Student: How can a nanobody grip a mostly helical surface where oily and aromatic side chains sit among charged and polar ones?

Tutor: It has to cover the greasy parts without leaving buried polar groups unpartnered. Here the target is an aryl-sulfate sulfotransferase from an Alphaproteobacteria bacterium. All the structures and outcomes we discuss are computed, not measured.

Student: The target sequence is MPGPIKRSVTLSGHRTSISLEADFWAALQDIAAKQQQSVSTLITEIDRQRSLGDDQTPGLSSAIRLFVLHYYRNRVEDHSQDPDRQFMRNDQGN

The starting nanobody, numbered sequentially rather than by an antibody scheme, is QVQLQESGGGLVQAGGSLKLSCTASGLPTFLYPMGWFRQIARKKREFVASIGAGGGRTNYLDSVKGRFIISRDDAKNTLYLQMNSLKPEDTAVYYCAAAPFFLFYDGAEYYKYWGQGTQVTVSS

Structure prediction before any mutation:
């Protein structure tokens, strides 16, 4: 079982280590490419959002995982936004 | 430096329509839940509509459901609010706002970036 992959990055003049499973690194690359952004830009913006929080702000690796989760969940829901989108029409397990 | 700039406000007769735009600079909007709020003088800002990062999940104030449509075009870093069937009670200053993706975004306290507002006036 492959564990998290650690990579070092420089954000706003600070070196920081990010540990993510391979699928999350791949997801970041895919999102960046689709949005015509670099992975570095993506991480920098996620870190900026993180710094807007209070003491309960998630760590950077956790914030990145949450971003990836929210990104894909929101795109799935784009095609199911109607009053009865729950599970009777769009979520029939097919 | 992050800036949100609203446009499209103005004077319109009841029953009419307006489309508000909010252009962002200094932030890639696809990473941010965004919303519209409105404020009548001396009252708290009232939530109008929100849309999740990357689109998809929308929420509306009950009194505007079916009349207002929030949308986003992240390629243009722009948020929209299509306002139809306008009523005099919709008269307010409308604000665009952006929130971190890990906070709730249906309350004003969660939004960290704000525009300067655009006046919408609905006459009878």
């Amino acid at each position: 079982m492959p564990g998290p992959i650690k990579r070092s990055v420089t954000l706003s003049g600070h070196r920081t280590s990010i540990s993510l499973e391979a699928d999350f690194w791949a997801a970041l690359q895919d999102i960046a490419a689709k949005q015509q952004q670099s992975v570095s830009t993506l991480i920098t913006e996620i870190d900026r959002q993180r710094s807007l929080g209070d003491d309960q702000t998630p760590g950077l690796s956790s914030a990145i995982r949450l971003f990836v989760l929210h990104y894909y969940r929101n795109r799935v829901e784009d095609h199911s936004q109607d009053p009865d989108r729950q599970f009777m029409r769009n979520d029939q397990g097919n | 430096q992050v800036q949100l700039q609203e446009s499209g406000g103005g004077l319109v007769q009841a029953g009419g329509s307006l489309k508000l735009s909010c252009t962002a600079s200094g932030l890639p909007t696809f990473l941010y839940p965004m919303g519209w709020f409105r404020q009548i003088a001396r009252k708290k800002r009232e939530f109008v509509a929100s849309i999740g990062a990357g689109g998809g999940r929308t929420n509306y104030l009950d009194s505007v459901k079916g009349r207002f449509i929030i949308s986003r075009d992240d390629a243009k870093n722009t948020l929209y609010l299509q306002m139809n069937s306008l009523k005099p009670e919709d008269t307010a200053v409308y604000y665009c706002a952006a929130a971190p993706f890990f906070l709730f975004y249906d309350g004003a306290e969660y939004y960290k970036y704000w525009g300067q507002g655009t006046q919408v006036t609905v006459s009878s």

What does G52->R in the binder's CDR2 do?

Tutor: Computed binding stays about level. Glycine grazes target N74, and arginine only brushes H70 and N74, finding no firm partner. The starting design stays.

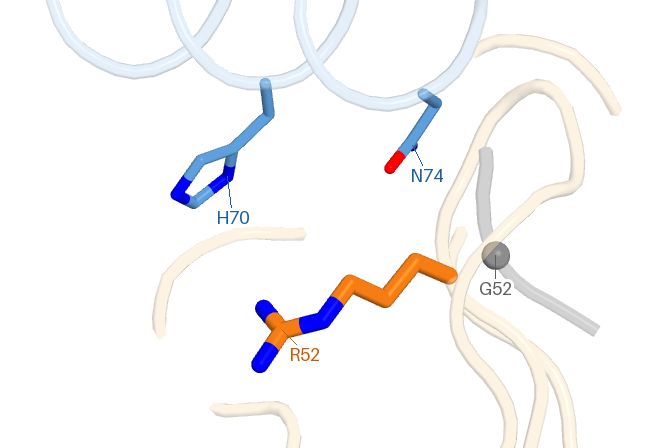
G52->R near target H70 and N74, with the old side chain gray, the new one orange and target residues blue. These views use one predicted model apiece and draw its polar contacts as dashes; the discussion ignores those that don't recur across predictions.

Student: What about F30->A/Y32->R in CDR1?

Tutor: The calculation disfavors it. Binder F30 lies against target Q35 and L42, while Y32 hydrogen-bonds to E45 and rests on Q49. With both rings gone there is no reliable pose, and neither swap can be blamed alone.

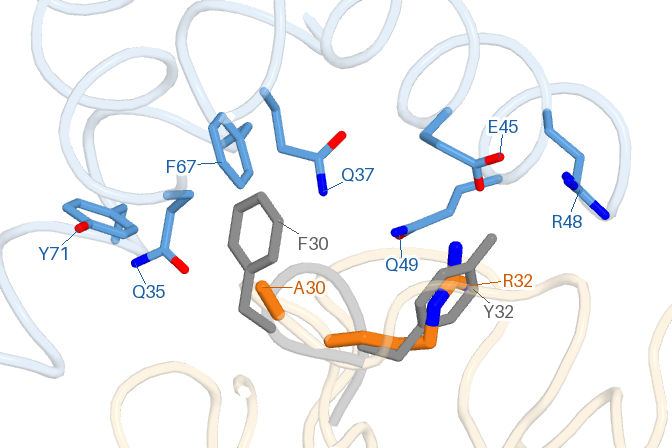
F30->A/Y32->R overlaid on the earlier pose, near target Q35, E45 and Q49.

Student: And P33->A/G55->S, in CDR1 and CDR2?

Tutor: Computed binding goes up, making this the best design so far. Position 33 has no stable target contact either way, but serine settles against target N74, which glycine only skims. The binder shifts: its L31 reaches target I46 and its D74 reaches Q35, while its F101 loses some packing. The swaps share the credit, and both carry forward.

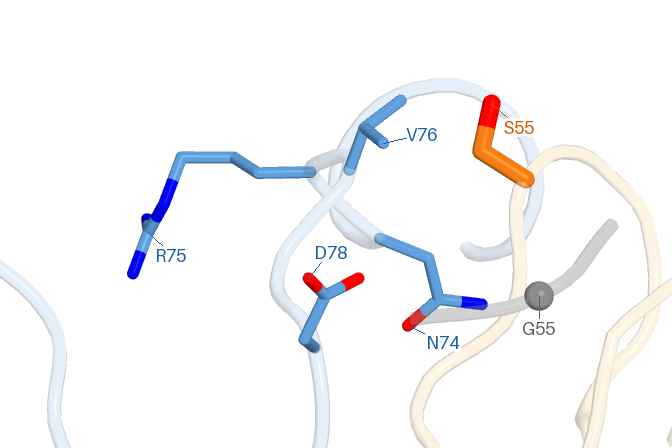
G55->S beside target N74, R75 and D78.

Student: Next, Y32->R/K112->F, in CDR1 and CDR3?

Tutor: By the model, it is far less likely to bind. Binder Y32 now hydrogen-bonds to target E45 and R48, and K112 leans on L52. Phenylalanine might seem to suit that leucine, but the variant has no dependable pose, and the two effects cannot be separated.

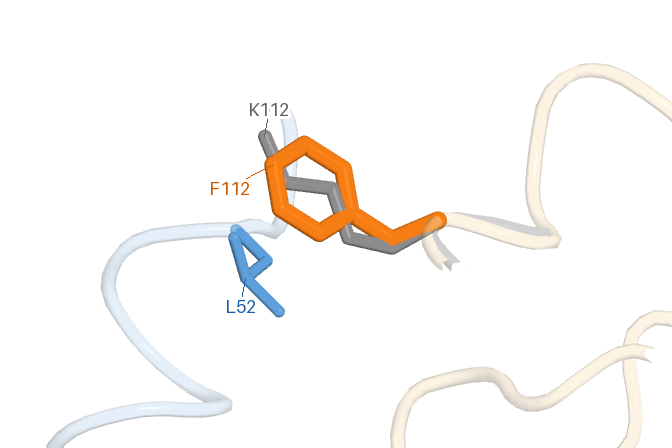
K112->F overlaid on the earlier pose, beside target L52.

Student: What does G52->R do on this newer background?

Tutor: This time computed binding goes down. Glycine has no lasting contact, and arginine merely grazes target N74. The binder moves, its F30 leaving target F67 and its L31 leaving I46. The extra bulk seems to earn little in either background.

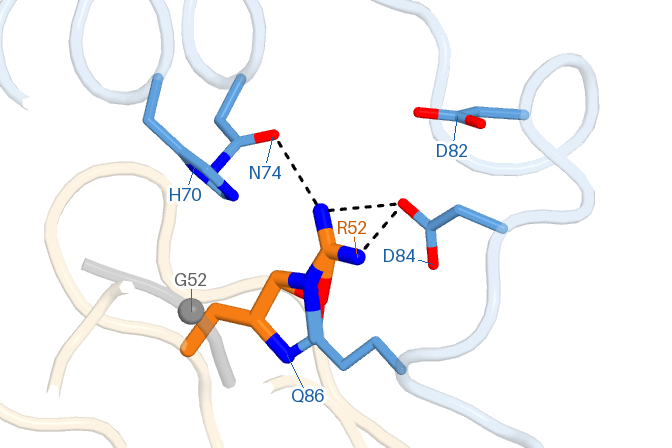
G52->R near target H70 and N74.

Student: How does F101->M in CDR3 fare?

Tutor: It is disfavored by the calculation. The phenylalanine sits against target L66, F67 and H70, with a backbone hydrogen bond to Q49. Methionine keeps all but L66, which binder F102 picks up as the pose shifts. A flexible chain probably fills this patch less well than a flat ring.

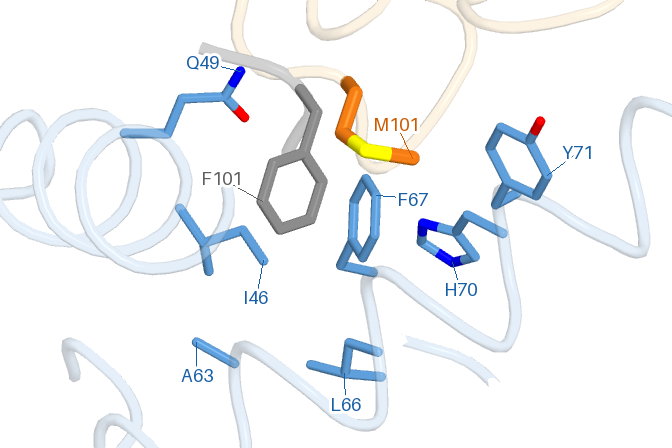
F101->M among target Q49, L66, F67 and H70.

Student: And F101->S?

Tutor: The model finds it less likely to bind. No convincing pose emerges, plausibly because a small polar side chain cannot cover target L66 and F67.

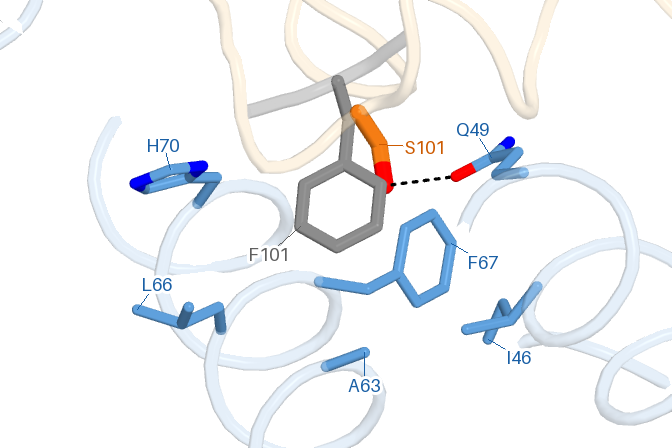
F101->S with target Q49, L66, F67 and H70.

Student: What happens with P28->H/F30->Y in CDR1?

Tutor: Computed binding falls. Histidine keeps proline's contact with target E45, and both new residues hydrogen-bond to Q37. But tyrosine lacks phenylalanine's packing on target L42 and F67. Exposed hydrogen bonds compete with water and may not repay lost hydrophobic contact, though neither swap is isolated.

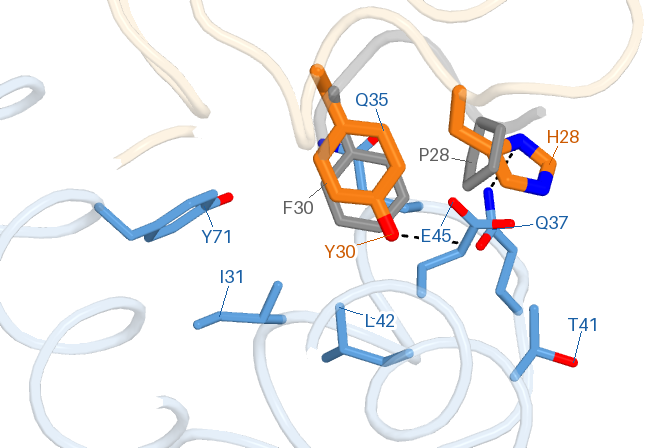
P28->H/F30->Y near target Q35, Q37, L42 and E45.

Student: What about Y32->D alone?

Tutor: The calculation strongly disfavors it. Tyrosine's links to target E45, R48 and Q49 give way to no trustworthy pose. Aspartate is much shorter and would probably bring negative charge near E45.

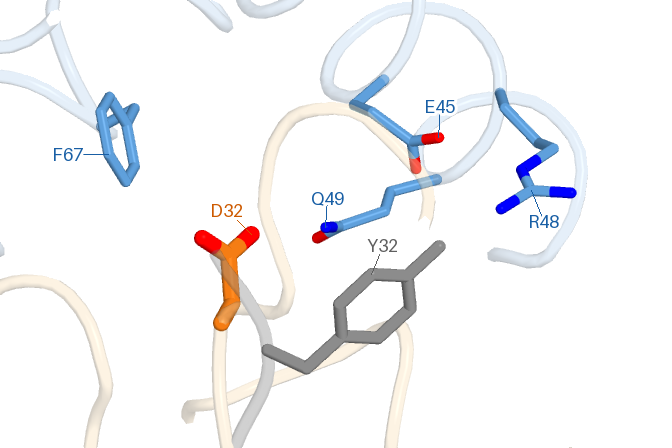
Y32->D overlaid on the earlier pose, near target E45, R48 and Q49.

Student: And G26->A/F101->L, in CDR1 and CDR3?

Tutor: Computed binding drops. Glycine's backbone hydrogen bond to target R48 fades to a faint touch with alanine. Leucine keeps target F67 and H70 and adds Y71, but loses L66 as the binder shifts. Either swap could be responsible.

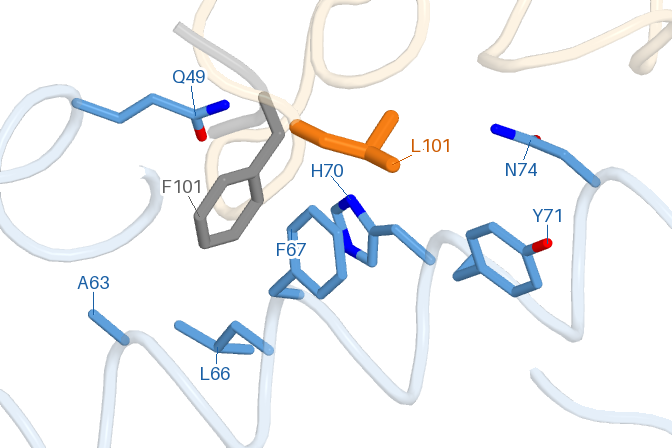
F101->L among target L66, F67, H70 and Y71.

Student: How about G54->F in CDR2?

Tutor: The calculation favors it, and it becomes the best design so far. Glycine hardly reaches target Y71, whereas phenylalanine nestles against F67, H70, Y71 and N74. Covering that aromatic cluster apparently outweighs the packing that binder F30 and L31 give up in the shifted pose.

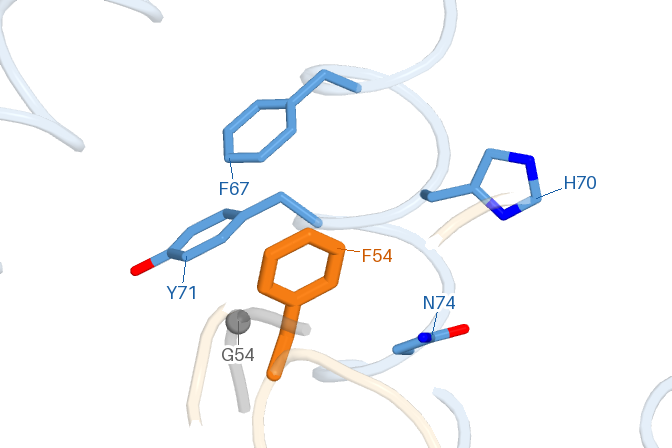
G54->F against target F67, H70, Y71 and N74.

Student: What does P28->T in CDR1 do?

Tutor: By the model, it is more likely to bind, so threonine carries forward. Proline rests on target E45, while threonine only skims Q35 and Q37. The contacts do not explain the gain.

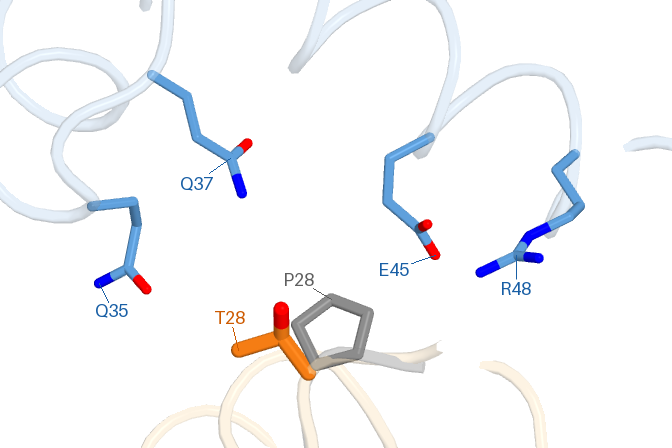
P28->T near target Q35, Q37 and E45.

Student: And Y32->M?

Tutor: Computed binding goes down sharply. Tyrosine both hydrogen-bonds to target E45 and R48 and packs against E45 and Q49; with methionine, the model finds no settled pose. Since charged and oily replacements all fare poorly, the hydroxyl-tipped ring itself seems to matter.

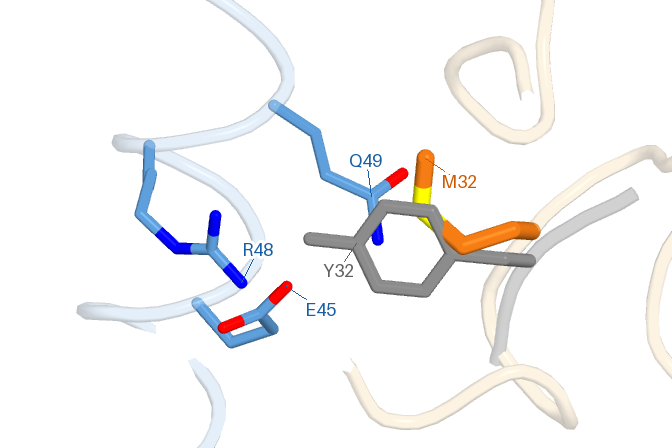
Y32->M near target E45, R48 and Q49.

Student: What about F102->H in CDR3?

Tutor: That variant is disfavored by the calculation. Phenylalanine lies across target Q49, R50 and G53, but histidine just brushes H70 as the binder shifts. The smaller, more polar ring may cover that stretch poorly, and a new backbone hydrogen bond from binder G56 to target D78 does not make up for it.

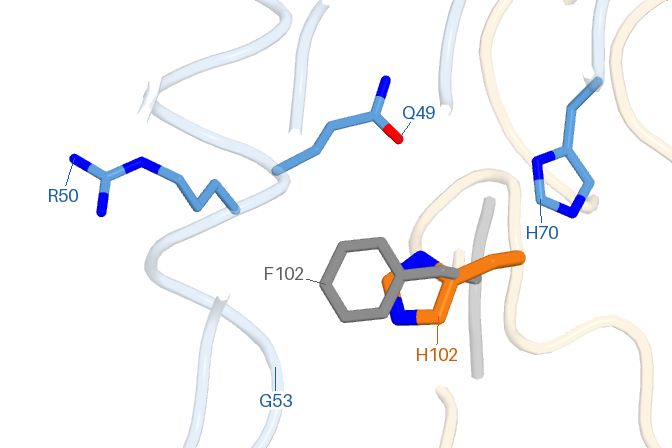
F102->H near target Q49, R50, G53 and H70.

Student: And Y105->P, also in CDR3?

Tutor: Computed binding is essentially unchanged. Neither residue holds a contact with the target, and the best design so far keeps its tyrosine.

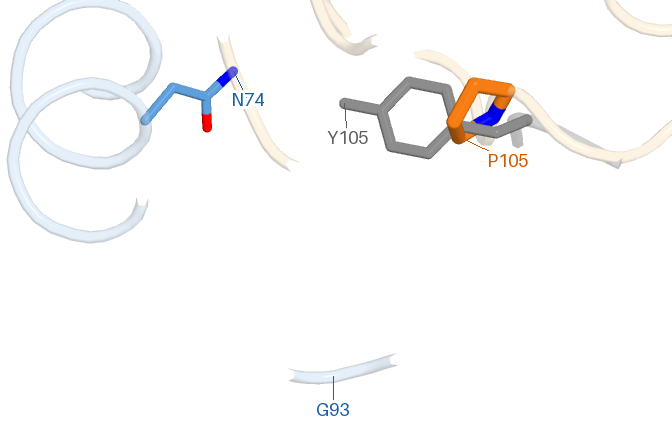
Y105->P with target N74 and G93.

Student: How does F54->L fare?

Tutor: It is much less likely to bind, by the model. Leucine still meets target F67, H70 and Y71 but misses N74, and binder R57 gains a salt bridge to target E77. Those changes hardly account for so large a drop, though a ring may fit the aromatic cluster more closely.

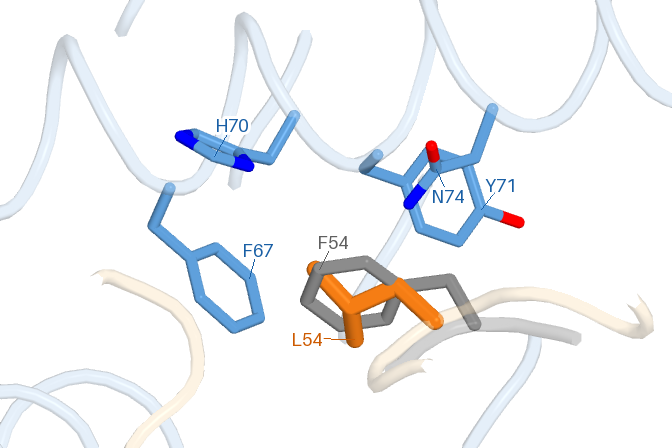
F54->L among target F67, H70, Y71 and N74.

Student: Which design comes out best overall?

Tutor: The one carrying P28->T/P33->A/G54->F/G55->S, strongly favored over the start by the calculation and with a confidently predicted interface. Its sequence is QVQLQESGGGLVQAGGSLKLSCTASGLTTFLYAMGWFRQIARKKREFVASIGAFSGRTNYLDSVKGRFIISRDDAKNTLYLQMNSLKPEDTAVYYCAAAPFFLFYDGAEYYKYWGQGTQVTVSS

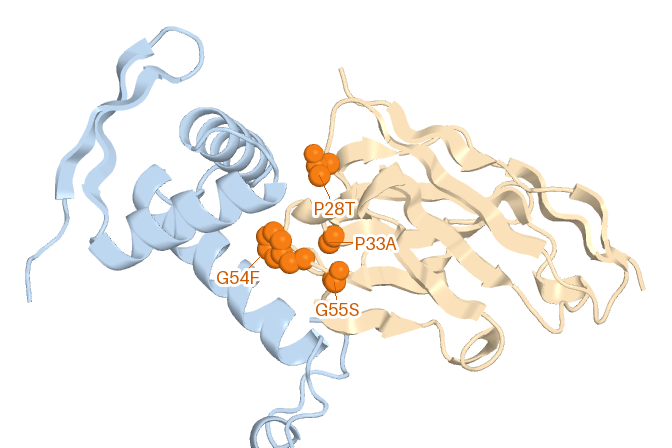
The final complex, target pale blue and binder pale orange, with side chains that differ from the start as orange spheres.

Student: So what does this target want from a binder?

Tutor: The predictions favor aromatic side chains, each in a particular place. Binder Y32 supplies a ring and hydroxyl for target E45, R48 and Q49. Phenylalanine at 54 covers target F67, H70, Y71 and N74; at 101, L66, F67 and H70; and at 102, Q49, R50 and G53. Around them, the backbones of binder G26, L31 and A53 hydrogen-bond to target R48, Q49 and N74 respectively, and binder P100, K112 and Y113 gather on target L52.

The predictions also favor threonine at binder position 28 and the pairing of A33 with S55, while F30 is retained on weaker evidence. They argue against arginine at 52 and, most clearly, against trading the rings at 32, 54, 101 and 102 for smaller, more flexible or charged side chains.